Interviewer: One arginine on the target, CutA from Betaproteobacteria, is touched by two different heavy-chain loops of this antibody Fv. The target sequence is: MSDSAAADTIIVLTNLPDREAALGLAQELVTRKLAACVNVLAAGTSVYRWRDKIETAQEVPVLVKTRAALYAEVEAAIIGRHPYELPEIIAVPVMRGLPEYLEWVVAETSISIG

The starting Fv is: VH: QVQLQQSGADLVRPGASVKLSCTASGFDITIYIMHWVKQRPEQGLEWIGRIDATTGFTKYAPKFQDKATLTADTSSNTAYLQLSSLTSEDTAVYYCGRGAHLDSWGQGTTLTVSS VL: DIVMTQSQKLMSTSVGDRVSITCKASQIVRNILAWYQQKPGQSPKPLIYLASKRHTGVPDRFTGSGSGTDFTLTINNVQSDDLADYFCLQAYRQPNTFGAGTKLELK

Modelled complex:
Amino acid sequence: MSDSAAADTIIVLTNLPDREAALGLAQELVTRKLAACVNVLAAGTSVYRWRDKIETAQEVPVLVKTRAALYAEVEAAIIGRHPYELPEIIAVPVMRGLPEYLEWVVAETSISIG
Amino acid sequence: QVQLQQSGADLVRPGASVKLSCTASGFDITIYIMHWVKQRPEQGLEWIGRIDATTGFTKYAPKFQDKATLTADTSSNTAYLQLSSLTSEDTAVYYCGRGAHLDSWGQGTTLTVSS
Amino acid sequence: DIVMTQSQKLMSTSVGDRVSITCKASQIVRNILAWYQQKPGQSPKPLIYLASKRHTGVPDRFTGSGSGTDFTLTINNVQSDDLADYFCLQAYRQPNTFGAGTKLELK
């Protein structure tokens, strides 16, 4: 029943260098109705290979709750704001969720068209 | 409702500096990345740089790295472009714009650098 | 820097025609491409963003298509009010870069 709403819902993951940058992104996405909710998590440690070196960085993970149809707009907003040369931007589908919550995600990411 | 109001035309001498302003109404400049663009007839449109008004973080196109300084004052909802060491090459119309898609543009400020 | 090439600098057309304006990126910019209309003495007016999405208030006779490196702005049923310069912008990589523009004029 809510499988269609769940299939339309995604979580976009990105990492920002600090909390102030993460909150700036979160405020933009919610205000523009590109996301229903953005979770700004506690800072964590990333380990990765970049240009043949293993690097370690402190980053703030960000979870964006939105509709799959809005991915391109969310991606563009992150690219335009992100300080990194190659920002992490990936999406995962929501397999299941509380139906009222999923409906709320749709409602908060929808603009009434007259 | 969304409007970017830029400062008026300016005539300046070579070697001087100028600070152009862009005041937003209908939205908070901390919500959108603010951009600046230079337009000359023969060189077309050139992206100068952008600023995150919340963090103060800026990026500039390489040719403007030593020419332009972007700042913002969140209390007045205003973004600024400062141009230094002016030459005739800086004579242009300058626009501010909102967000990654430049979905709103100011009216433009004509800067004339003349000896 | 990503170079945006609009190979036609000037295009002549008639009211009612269909016109296609092209923009080619030197590197992949995915779909993060916008189109603008500019008339003399005015600031650019947004037409299309994300390659194919019309900005609010833009007539549906303006359509954008393409992805990756090759993009097209199509104006169906050209009106006299459509005479302007048209240019693309990529915002996938900073520095963001503009095409040099295509001027549309009546025959």

What surrounds that arginine?

Designer: Arg81 lies on a mostly helical surface with several acidic residues. It forms a salt bridge with H:Asp52 and meets H:Ile33 and the backbone of H:Ile31. H: and L: mark the binder's chains, each numbered sequentially, and unprefixed residues are the target's. Every structure and outcome here is computed, with nothing measured in a lab.

Interviewer: What is L:A91S predicted to do to target engagement?

Designer: Probably nothing, so the starting design remains the running best. Alanine and serine both just graze Ile79 from CDR-L3, although the mutant loses contacts elsewhere, with Glu20 and Gly80.

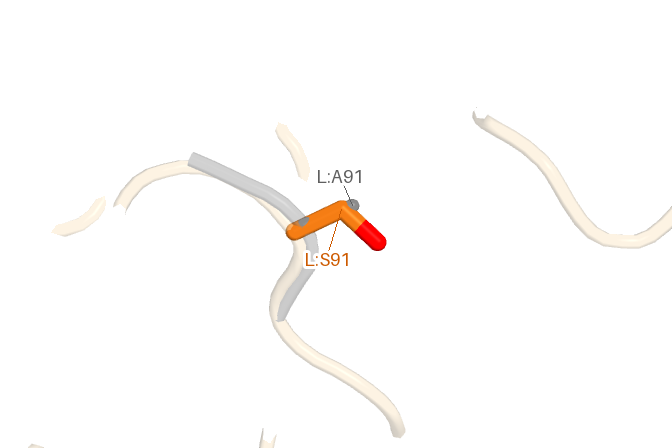
The L:A91S site, with the old side chain gray and the new one orange; target residues, blue in these close-ups, are too distant to appear. Only one of the repeated predictions is pictured each time, with dashes for its possible hydrogen bonds; some don't hold up in repeat predictions, and the text doesn't count them.

Interviewer: Would L:Y49K be expected to raise or lower binding?

Designer: It is predicted to lower it sharply. The framework residue L:Tyr49 rests against Glu73, and with lysine the complex has no reliable pose. A positive charge looks suitable, but L:Lys53 already pairs with Glu73, and the ring may supply shape that lysine lacks.

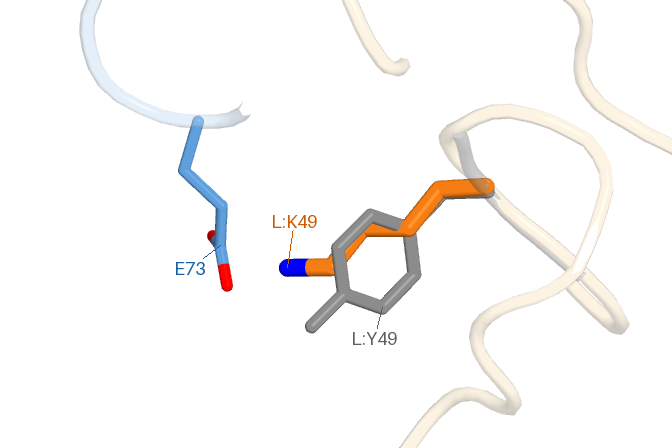
L:Y49K laid onto the earlier pose, with Glu73.

Interviewer: Does H:T55H/H:K59L leave predicted affinity intact?

Designer: No, predicted affinity drops steeply. In CDR-H2, H:Thr55 lies against Glu20 and Ala21, and H:Lys59 against Pro83. The mutant cannot be placed confidently. Histidine may crowd the helix, but either substitution could be responsible.

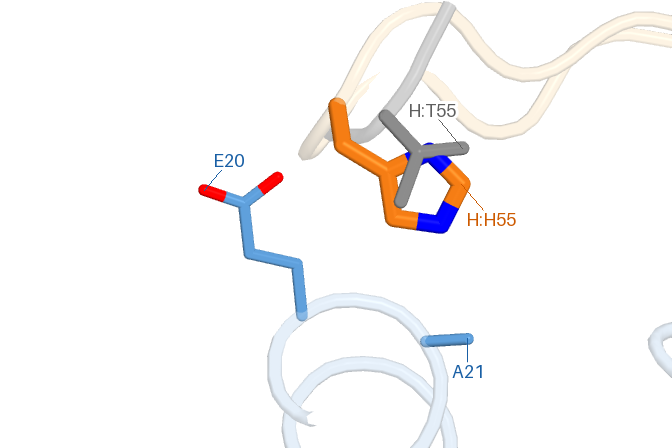
H:T55H with Glu20 and Ala21.

Interviewer: How does H:F57R/L:N96L affect modelled engagement?

Designer: It probably strengthens it, and both substitutions enter the running best. H:Phe57 leans on Pro83, whereas arginine reaches Asp18 for a salt bridge. Hydrogen bonds from H:Arg50 to the Arg81 backbone and from L:Gln94 to the Gly80 backbone disappear. Neither residue at L:96 contacts the target steadily, so the new charge pair is the likelier cause, though it is not isolated.

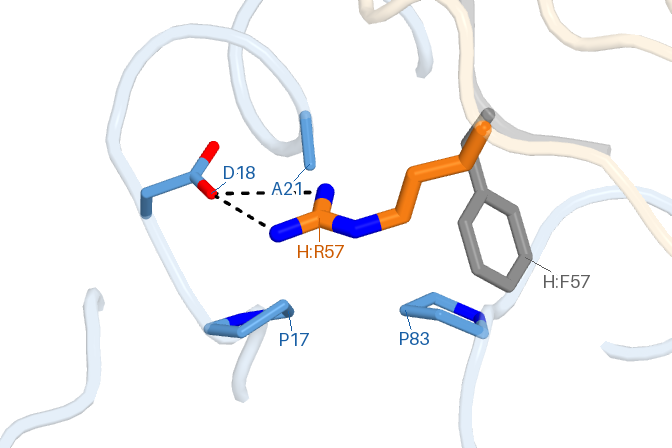
H:F57R with Pro17, Asp18, Ala21 and Pro83.

Interviewer: Is H:T54D expected to move binding up or down?

Designer: Far down, by prediction. In the running best, this CDR-H2 threonine skims Glu20, Gly24 and Arg81. Aspartate skims only the first two, and presumably suffers from putting a negative charge beside Glu20.

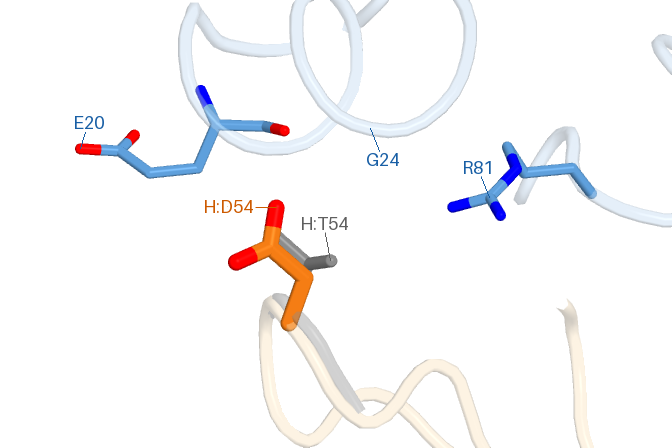
H:T54D with Glu20, Gly24 and Arg81.

Interviewer: Is computed affinity preserved with L:R30Y/L:Y49N?

Designer: No, it is expected to fall heavily. CDR-L1 loses the salt bridge from L:Arg30 to Glu75, the L:Tyr49 contact with Glu73 goes, and neither replacement finds a steady partner. The pose shifts, and H:Arg50 releases the His82 backbone.

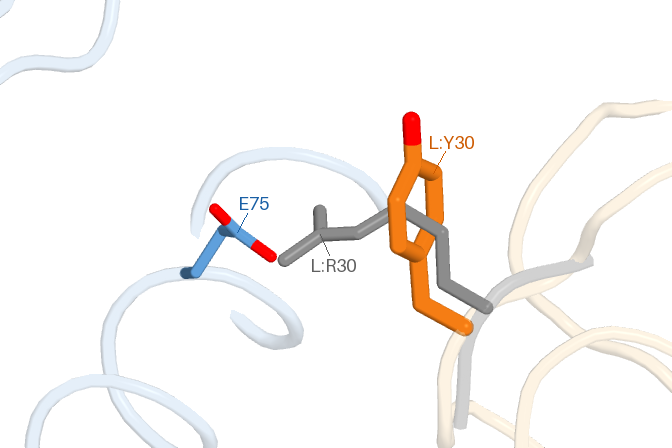
L:R30Y with Glu75.

Interviewer: What do you predict for engagement with L:Y92W?

Designer: Probably weaker engagement. Both rings sit against Ile79 from CDR-L3, and the mutant even gains a contact between H:Lys59 and Pro83. The contacts don't explain the decline.

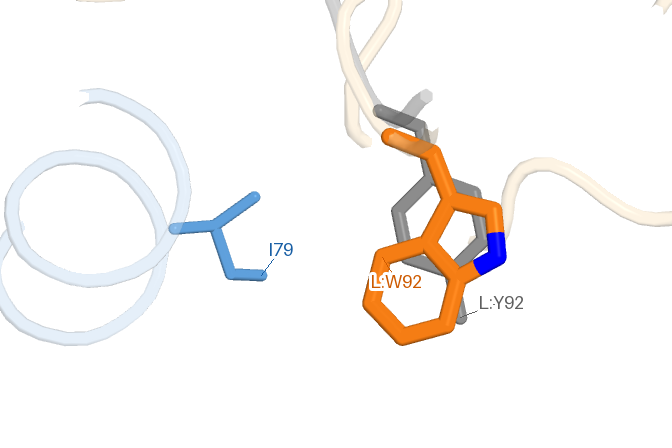
L:Y92W with Ile79.

Interviewer: Relative to the running best, where does H:Y32A/H:R50K take predicted binding?

Designer: Lower, most likely. In CDR-H1, H:Tyr32 lies against Arg32, while alanine merely brushes Glu28 and Arg81. Lysine at H:50 bonds to the backbone of Gly80 instead of His82. Either the missing ring or the relocated bond could account for it.

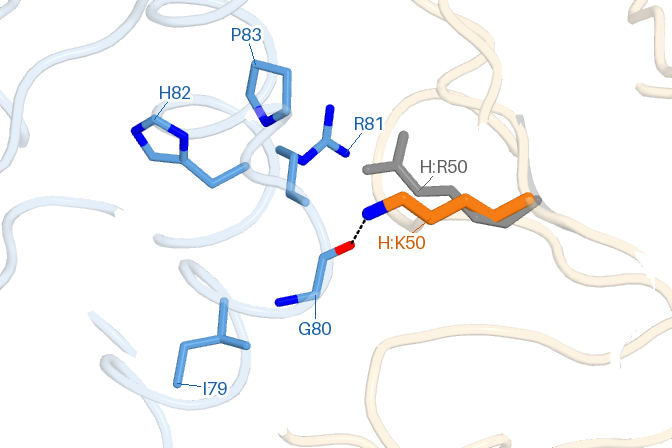
H:R50K with Ile79, Gly80, Arg81, His82 and Pro83.

Interviewer: Is affinity expected to hold with H:I33Y/L:R93H?

Designer: No, the prediction is a large drop, with no dependable pose. H:Ile33 presses on Arg81, while L:Arg93 only grazes Glu85. I suspect tyrosine is too bulky beside Arg81, though the light-chain change may contribute.

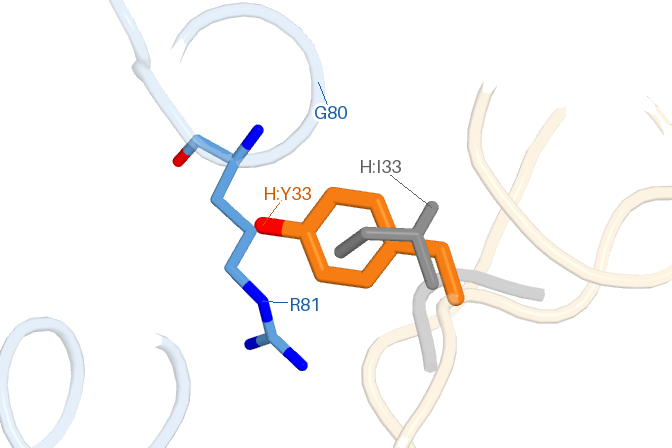
H:I33Y with Gly80 and Arg81.

Interviewer: What happens to predicted engagement with H:T54V?

Designer: It probably gets stronger, and valine joins the running best. Swapping threonine's hydroxyl for a methyl turns glancing contacts into packing against Glu20 and Gly24. Together with the aspartate result, this suggests a preference for a nonpolar group over the helix surface that glycine leaves open.

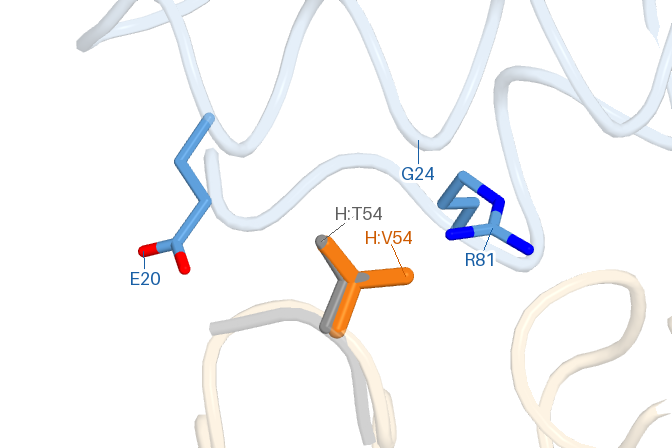
H:T54V with Glu20, Gly24 and Arg81.

Interviewer: Would H:I33T/H:R57F be expected to increase or decrease binding?

Designer: Most likely decrease it greatly. Threonine still touches Arg81, and phenylalanine keeps the Pro83 contact that H:Arg57 also makes, but the Asp18 salt bridge is gone. Added polarity at H:33 may cost something too.

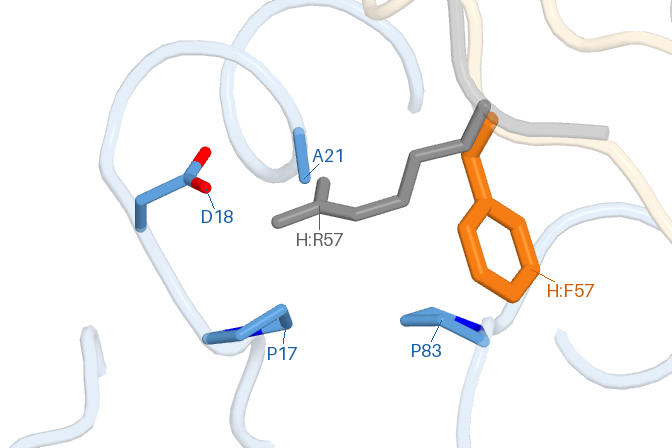
H:R57F with Pro17, Asp18, Ala21 and Pro83.

Interviewer: Is H:I33N/L:A91G predicted to maintain affinity?

Designer: No, modelled affinity falls a long way. Asparagine trades the packing on Arg81 for a hydrogen bond to the Gly80 backbone, and glycine grazes Ile79 as alanine does. The trade looks poor, although glycine could also loosen CDR-L3.

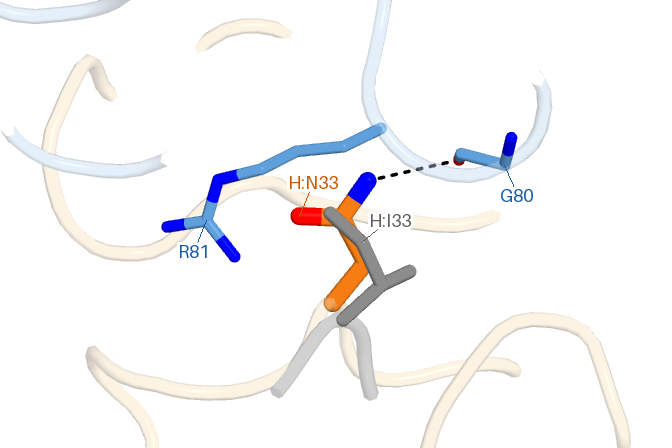
H:I33N with Gly80 and Arg81.

Interviewer: What is the predicted consequence of H:I33V/H:A100P for engagement?

Designer: Probably stronger engagement, and both carry into the running best. Valine keeps a nonpolar contact with Arg81. In CDR-H3, H:Ala100 hardly reaches Ala76, Ala77 and Gly80, whereas proline settles against both alanines and may stiffen the loop. H:Ile31 also gains a contact with Arg32. The credit can't be divided between the two substitutions.

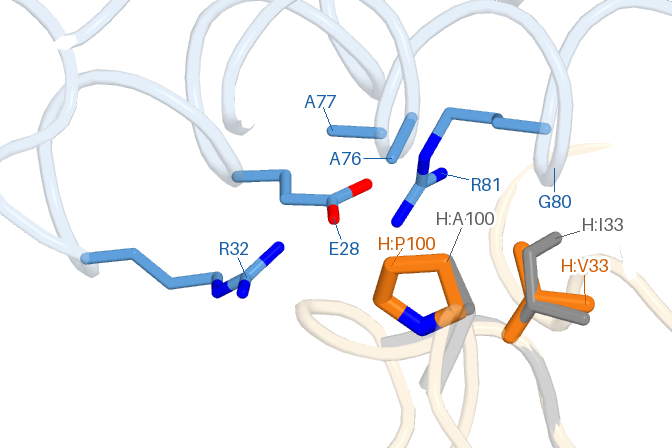
H:A100P and H:I33V with Glu28, Arg32, Ala76, Ala77, Gly80 and Arg81.

Interviewer: Which way would H:D52Q shift modelled binding?

Designer: Steeply downward, most likely. H:Asp52 in CDR-H2 both touches Arg81 and pairs with its charge. Glutamine is longer and neutral, and the mutant has no trustworthy pose, which suggests the salt bridge anchors the interface.

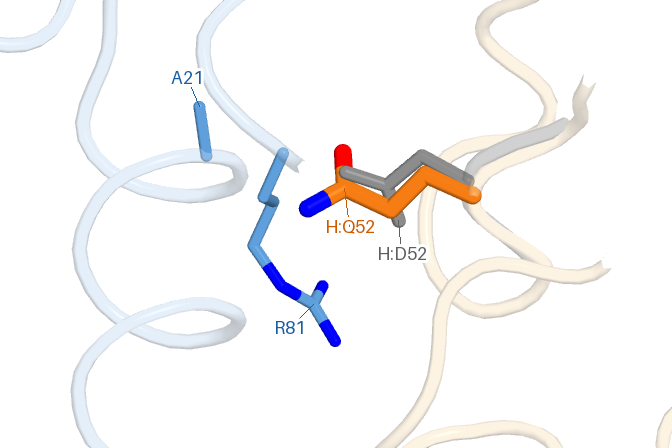
H:D52Q laid onto the earlier pose, with Ala21 and Arg81.

Interviewer: Is computed affinity unchanged by H:Y32F/H:R57T?

Designer: No, a large loss is predicted. Phenylalanine still lies against Arg32, but threonine holds neither Asp18 nor Pro83. That points toward H:57, without clearing the missing tyrosine hydroxyl.

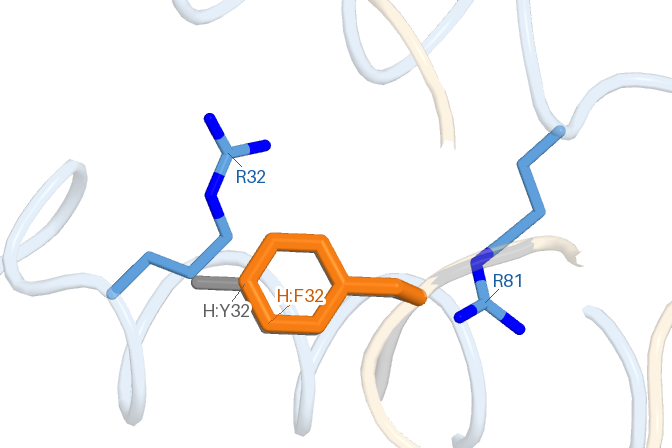
H:Y32F with Arg32 and Arg81.

Interviewer: How is engagement expected to respond to H:P100Q/L:L50N?

Designer: It probably weakens. Glutamine only brushes Ala76 and Gly80, giving up proline's fit against the alanines. In CDR-L2, leucine covers Ala72 and Glu73, while asparagine keeps Glu73 and hydrogen-bonds to it. New contacts form elsewhere with Gly80 and Ala72, but H:Ile31 loses Gln27 and Arg32, and H:Val54 loses Gly24. The gains apparently don't repay the lost packing.

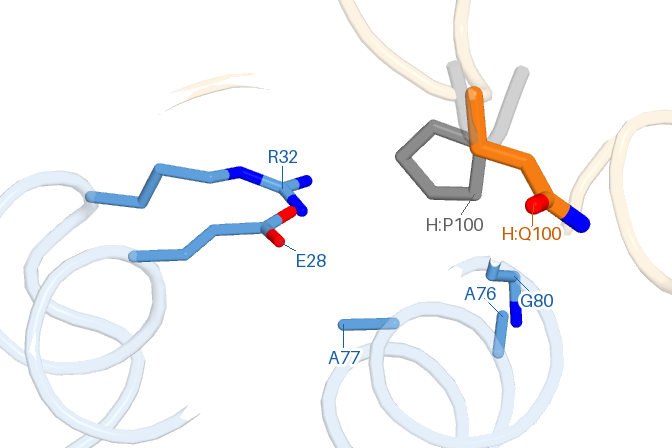
H:P100Q with Glu28, Arg32, Ala76, Ala77 and Gly80.

Interviewer: Which design is best overall?

Designer: The one carrying H:I33V/H:T54V/H:F57R/H:A100P/L:N96L. It has a confidently modelled interface and is predicted to bind far better than the start. Its sequence is: VH: QVQLQQSGADLVRPGASVKLSCTASGFDITIYVMHWVKQRPEQGLEWIGRIDAVTGRTKYAPKFQDKATLTADTSSNTAYLQLSSLTSEDTAVYYCGRGPHLDSWGQGTTLTVSS VL: DIVMTQSQKLMSTSVGDRVSITCKASQIVRNILAWYQQKPGQSPKPLIYLASKRHTGVPDRFTGSGSGTDFTLTINNVQSDDLADYFCLQAYRQPLTFGAGTKLELK

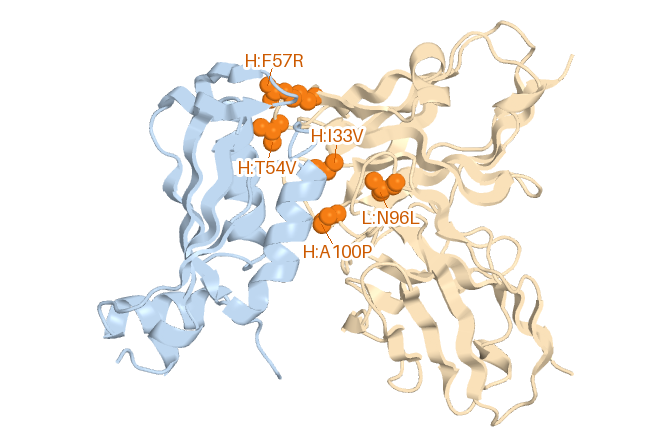
The whole final complex, with the target pale blue, the binder pale orange and side chains that differ from the start as orange spheres.

Interviewer: What does this target want from a binder?

Designer: The predictions favor enclosing Arg81 with aspartate at H:52, a compact nonpolar residue at H:33, and the backbone of H:Thr30 and H:Ile31. They favor positive partners for the acids: H:Arg57 for Asp18, L:Arg30 for Glu75 and L:Lys53 for Glu73. Small nonpolar side chains suit the helix faces, with H:Val54 at Gly24 and H:Pro100 at Ala76 and Ala77. The best design also keeps tyrosines at H:32, L:49 and L:92, against Arg32, Glu73 and Ile79.

They disfavor an acid beside Glu20, glutamine at H:52, lysine at L:49 and tryptophan at L:92. With less certainty, since those substitutions come in pairs, they also argue against bulk at H:33 or H:55, and against trading nonpolar packing for a hydrogen bond.